# Side-chain substitutions in a helical minibinder against a MaoC-like protein

Target, a MaoC-like domain-containing protein from Gemmataceae: MSDETLDFEELDIGREWVSGERVVLADDVGAFADLTGDRNPVHLDPEFARTTPFRRCIAHGLLGLGLAGGLVWDALPVRPVALLGLREWNFRAPIFLGDVIRTRVTVQEKELQGRGRRGVVAWRVEILSQDGRVVQEGVMTMLIPTARRVANGQTTADAA

Starting minibinder, 82 residues: SSEEERRRKFEALAEKTRRDLEAAAKSPNPKEEAMKVFRNFVKEFREIAGPGEATEEEEEAIDSLREQLMAIVKEAEERARQ

The site combined strand residues of the target (Val23, Gly98, Asp99, Val100) with loop residues, among them Leu25, Leu97 and Gln130. The starting binder met it with its second and third helices. From the second, Met35, Phe38 and Val42 rested on the target, and Arg39 formed a salt bridge with target Glu21. From the third, Leu69, Met70 and Val73 covered the nonpolar patch around target Val23 and Leu25, while Asp63, Arg66 and Lys74 paired with target Arg56, Asp99 and Asp27, respectively.

All structures and binding outcomes described here were computed, and none was measured. Each variant was built from, and compared with, the best design available at that point, termed the reference.

## 1. Glutamate 59 to aspartate and valine 73 to glycine

The binder carrying these two third-helix substitutions was predicted to bind far less well than the reference, here the starting design. Glu59 had made no persistent contact, whereas Val73 had lain against target Val23 and Leu25. The variant could not be placed reliably on the target. Glycine removes a nonpolar side chain and tends to destabilize helices, making position 73 the likelier cause, although the substitutions were not separated. Neither was kept.

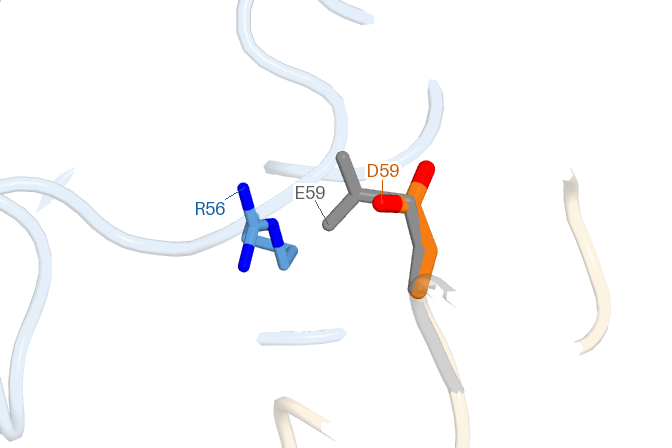
Glutamate 59 to aspartate near target Arg56, with the variant laid onto the earlier pose (old side chain gray, new side chain orange, target residues blue). Here and below, any dashes link polar atoms that lie close in one sampled model; the text follows the consensus of the predictions, so the two can differ.

## 2. Glutamate 15 to arginine

For the variant with arginine at position 15, the predicted affinity held steady. This position lay in the binder's first helix, and neither side chain made a lasting contact with the target. A charge reversal away from the interface presumably had little to act on, and Glu15 was retained.

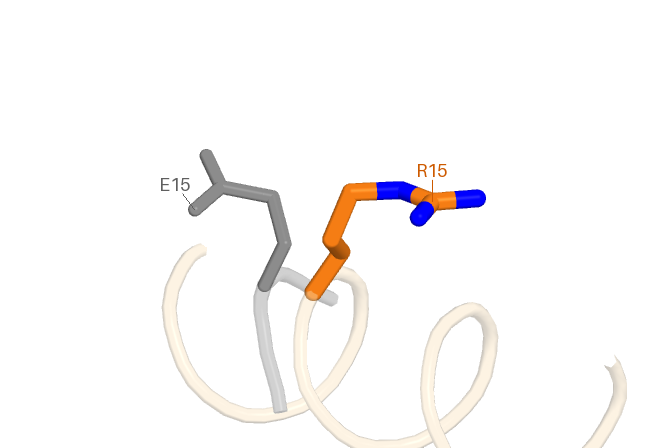
Glutamate 15 to arginine, with no target residue close enough to be drawn.

## 3. Arginine 39 to methionine

Changing arginine 39 to methionine appeared to improve modelled binding. In the second helix, the arginine had formed a salt bridge with target Glu21; the methionine instead settled against target Val100 and Gln130. Exposed salt bridges often contribute little because water competes for both charges, so covering the valine with a flexible nonpolar chain may have been the better exchange. This variant became the reference.

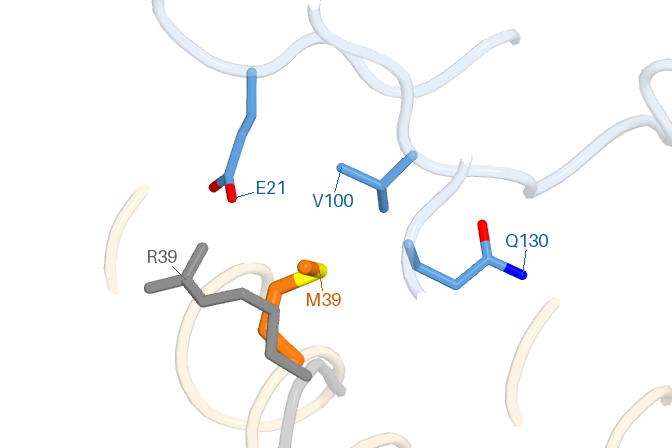
Arginine 39 to methionine, with target Glu21, Val100 and Gln130.

## 4. Methionine 35 to isoleucine and glutamate 59 to methionine

With both substitutions, the binder far outperformed the reference in predicted binding. Ile35, in the second helix, touched target Glu21 and Val23, just as the methionine had. Met59, in the third, grazed target Arg56, where the glutamate had made no stable contact. A less flexible side chain at 35 and added nonpolar surface at 59 could each have helped, but such small contact changes did not explain the size of the gain, and neither substitution could be credited alone. Both were carried forward.

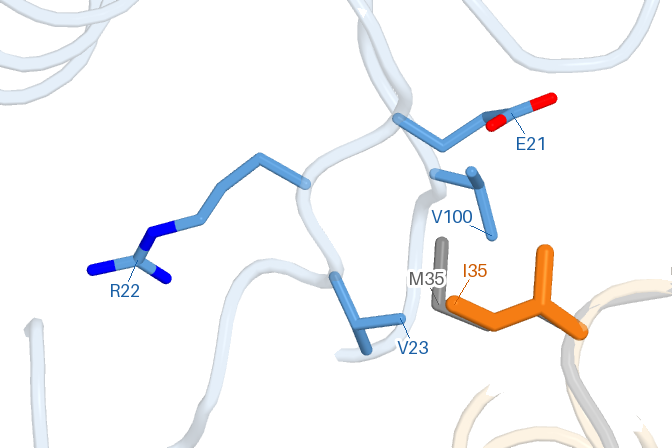
Methionine 35 to isoleucine, with target Glu21, Arg22, Val23 and Val100.

## 5. Valine 73 to isoleucine

For the isoleucine 73 variant, the computed affinity declined. The binder's valine had touched both Val23 and Leu25 of the target, while isoleucine reached only Leu25. Since both side chains are nonpolar and branched, the difference was probably one of fit, with the extra carbon poorly accommodated on this patch. Val73 stayed.

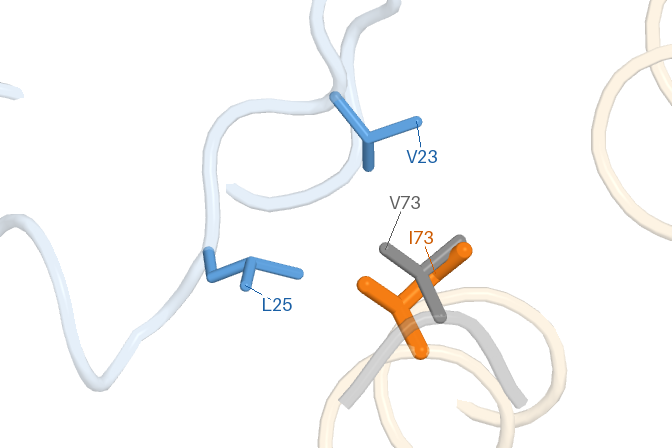
Valine 73 to isoleucine, with target Val23 and Leu25.

## 6. Serine 64 to glutamate

Substituting glutamate for serine 64 appeared to have no effect on predicted binding. Although it belonged to the binder's third helix and adjoined the interface residue Asp63, this position engaged the target with neither side chain. The added charge probably faced solvent, and the reference was unchanged.

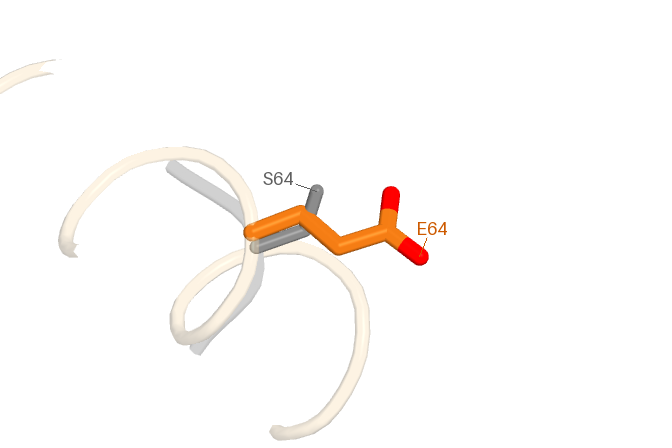
Serine 64 to glutamate, with no target residue near enough to be drawn.

## 7. Arginine 66 to histidine

The binder carrying histidine 66 underperformed the reference in modelled binding. In the third helix, Arg66 had rested on target Phe96 and Gly98 and formed a salt bridge with Asp99. Histidine kept the Gly98 contact and hydrogen-bonded to Asp99 and to the backbone of both Gly98 and Asp99, but lost Phe96 and the salt bridge.

The pose also shifted. Binder Ile35 exchanged target Glu21 for Leu25, Met39 left target Gln130 for Glu21 and Val23, and Val42 lost target Asp131. The shorter, largely neutral histidine apparently could not replace the reach and charge of arginine, which was retained.

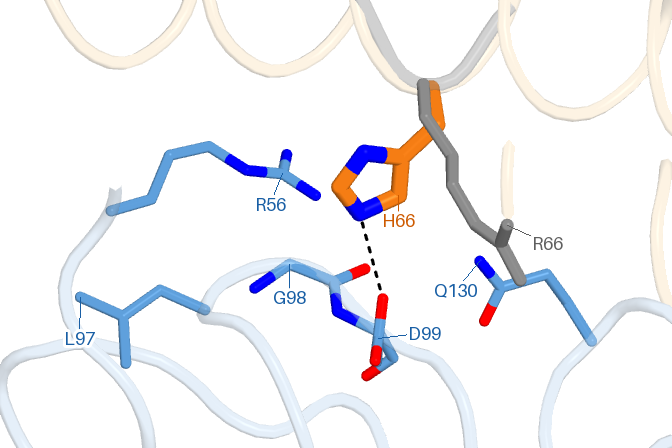
Arginine 66 to histidine, with target Arg56, Leu97, Gly98, Asp99 and Gln130 and the old binder laid onto the new pose.

## 8. Leucine 69 to lysine

For the lysine 69 variant, the predicted affinity fell sharply. The third-helix leucine had lain against target Val23, and with lysine no dependable binding arrangement emerged. Burying a charge against a nonpolar surface is costly, which offered a plausible explanation. The substitution was discarded.

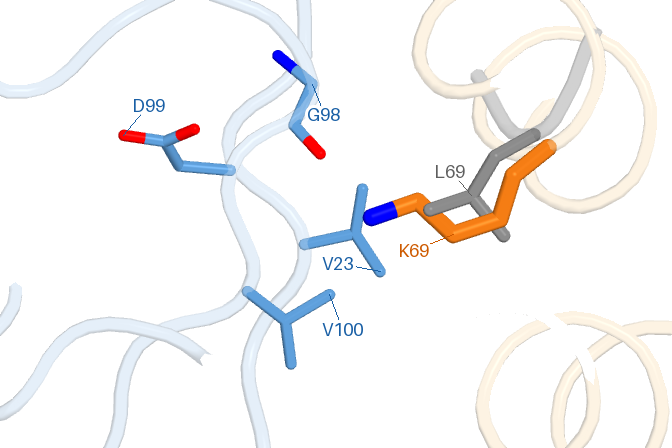
Leucine 69 to lysine, with the variant laid onto the earlier pose beside target Val23, Gly98, Asp99 and Val100.

## 9. Valine 42 to glycine

Changing valine 42 to glycine appeared to improve computed binding greatly. This second-helix valine had pressed against target Gln130 and Asp131, which glycine only brushed. Around it, binder Met39 gained target Glu21 and Arg102, and binder Arg46 came to rest on target Asp131. Binder Phe38, Val73 and Lys74 lost their respective contacts with target Val100, Val23 and Asp27.

Glycine usually costs helix stability, but removing the side chain may have let the helix settle more favorably against this polar loop, bringing its neighbors into play. The variant became the reference.

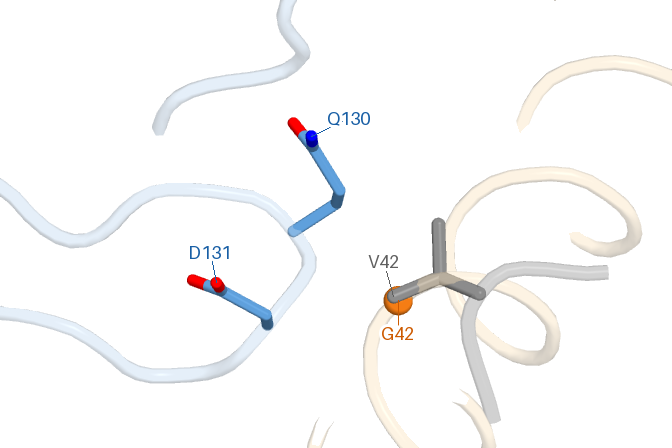
Valine 42 to glycine, with target Gln130 and Asp131.

## 10. Arginine 46 to lysine and arginine 66 to lysine

The binder with both lysines was predicted to bind less well than the reference. Arg46, in the second helix, had formed a salt bridge with target Asp131 and lain against Arg133 despite their like charges; Lys46 made only slight contact with Asp131. Lys66 preserved the Gly98 contact and Asp99 salt bridge but lost target Phe96. Elsewhere, binder Val73 regained target Val23, but binder Met59 lost Phe96, and the salt bridges from binder Glu53 and Glu56 to target Arg133 and Arg55 disappeared.

Charge was conserved, suggesting that arginine's broad, flat guanidinium group mattered at one or both positions. Both arginines were kept.

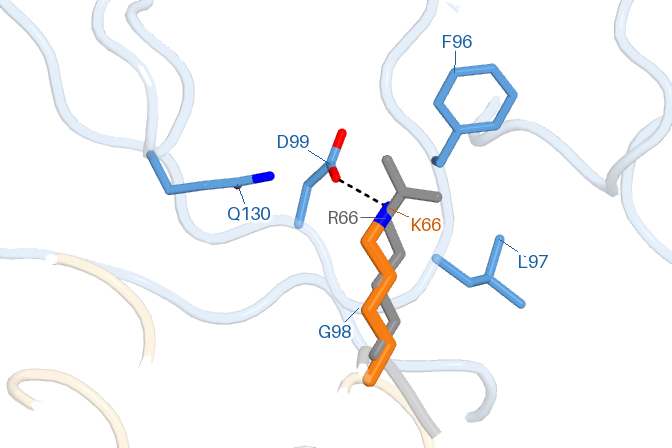
Arginine 66 to lysine, with target Phe96, Leu97, Gly98, Asp99 and Gln130.

## 11. Glutamate 53 to glutamine

For the glutamine 53 variant, the expected affinity was essentially unchanged. Glu53, in the loop between the binder's second and third helices, had formed a salt bridge with target Arg133, which the neutral glutamine scarcely reached. This pairing between loops therefore seemed to contribute little. The reference kept its glutamate.

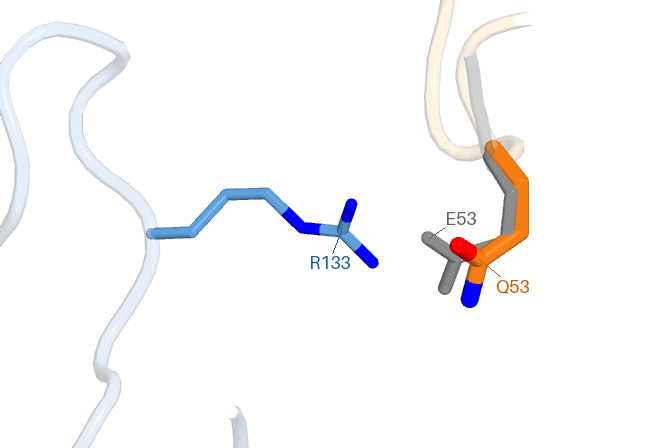
Glutamate 53 to glutamine, with target Arg133.

## 12. Glutamate 56 to aspartate

Shortening glutamate 56 to aspartate appeared to leave predicted binding as it was. Early in the third helix, the glutamate had leaned on target Arg55 and formed salt bridges with both Arg55 and Arg56. Aspartate kept only the bridge to Arg55, while binder Pro51 and Gly52 gained backbone hydrogen bonds to target Arg133. Either these changes offset each other or the lost contacts were minor. Glu56 remained.

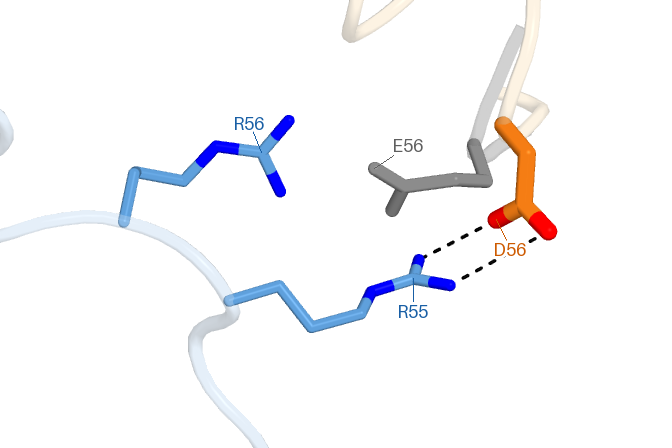
Glutamate 56 to aspartate, with target Arg55 and Arg56.

## 13. Leucine 69 to tryptophan

The binder carrying tryptophan 69 fell far short of the reference in modelled binding. Tryptophan kept the leucine's contact with target Val23, extended to Gly98 and Val100, and hydrogen-bonded to the Gly98 backbone. However, binder Glu56 and Met59 lost their hold on target Arg56, and binder Lys74 its salt bridge with target Asp27.

The bulky ring may have disturbed the seating of the third helix despite its local gains. Together with the lysine result, this suggested that position 69 needed a nonpolar side chain of moderate size, and leucine was retained.

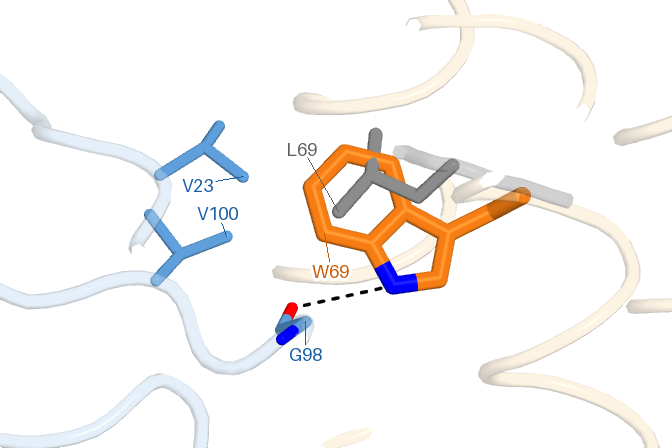
Leucine 69 to tryptophan, with target Val23, Gly98 and Val100.

## 14. Glycine 42 to asparagine and methionine 70 to isoleucine

For this double variant, the computed affinity declined steeply. Asn42 pressed on target Gln130, which glycine had only brushed, while Ile70, in the third helix, met the same target residues as methionine: Leu25, Leu97 and Gly98. Binder Phe38 and Val73 regained target Val100 and Val23, but binder Met39 lost target Glu21 and Arg102, and binder Arg46 lost target Arg133.

This largely reversed the rearrangement seen with glycine, consistent with a side chain at 42 obstructing the fit. A contribution from the stiffer, branched Ile70 could not be excluded, and neither substitution was adopted.

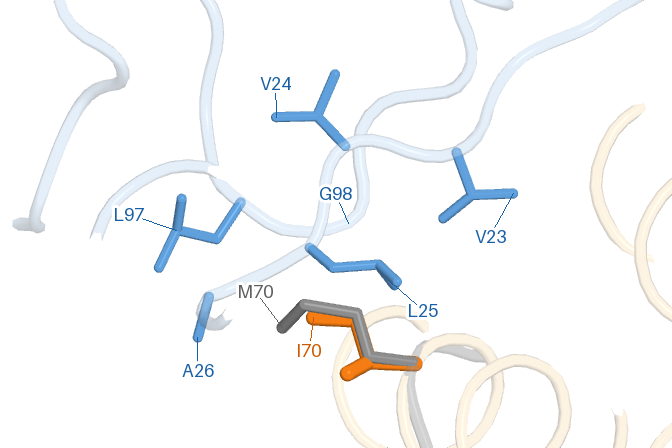
Methionine 70 to isoleucine, with target Val23, Val24, Leu25, Ala26, Leu97 and Gly98.

## 15. Lysine 74 to tyrosine

Replacing lysine 74 with tyrosine appeared to make no real difference to predicted binding. Late in the third helix, the lysine had formed a salt bridge with target Asp27. Tyrosine lay against target Leu25 and Asp27, hydrogen-bonding to Asp27 and to the backbone of Ala26 and Asp27. These additions may simply have compensated for the lost charge pair, and Lys74 was kept.

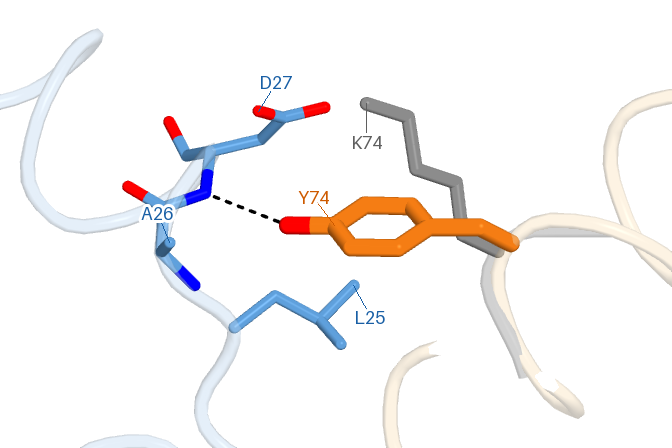
Lysine 74 to tyrosine, with target Leu25, Ala26 and Asp27.

## The final design and the preferences of the target

The best design was variant 9: SSEEERRRKFEALAEKTRRDLEAAAKSPNPKEEAIKVFMNFGKEFREIAGPGEATEEEMEAIDSLREQLMAIVKEAEERARQ

It combined methionine 35 to isoleucine, arginine 39 to methionine, valine 42 to glycine and glutamate 59 to methionine. Its interface was modelled with confidence, and it was predicted to bind far better than the starting design.

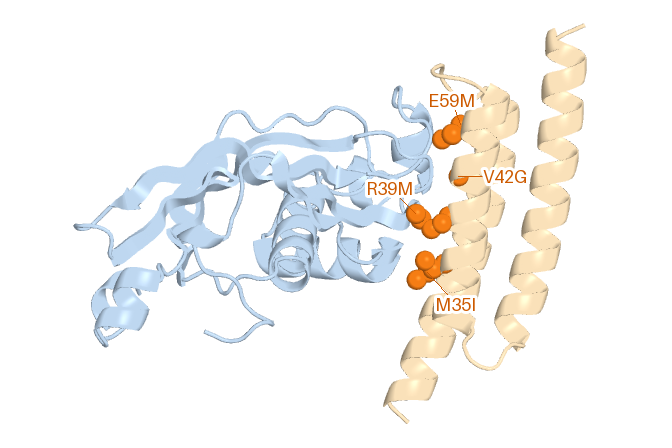
The final complex, with the target in pale blue, the binder in pale orange and the side chains that differ from the start as orange spheres.

The predictions favored a nonpolar core of well-matched sizes, with binder Leu69, Met70 and Val73 over target Val23, Leu25 and Leu97, and binder Met39 against target Val100. Ile35 and Met59 were favored as a pair, while Met70 was never varied alone. Opposite target Gln130 and Asp131, the preferred residue at position 42 was glycine. Around this core, the predictions favored binder Arg66, spanning target Phe96 and Asp99, and probably Arg46 against target Asp131. Positions 15, 53, 56, 64 and 74 tolerated the substitutions tried.

The predictions argued against charge or great bulk at 69, a larger side chain or probably glycine at 73, a restored side chain at 42, and histidine at 66. Additional contacts did not by themselves bring a predicted gain; what seemed to matter was whether each side chain allowed both helices to sit well on the target.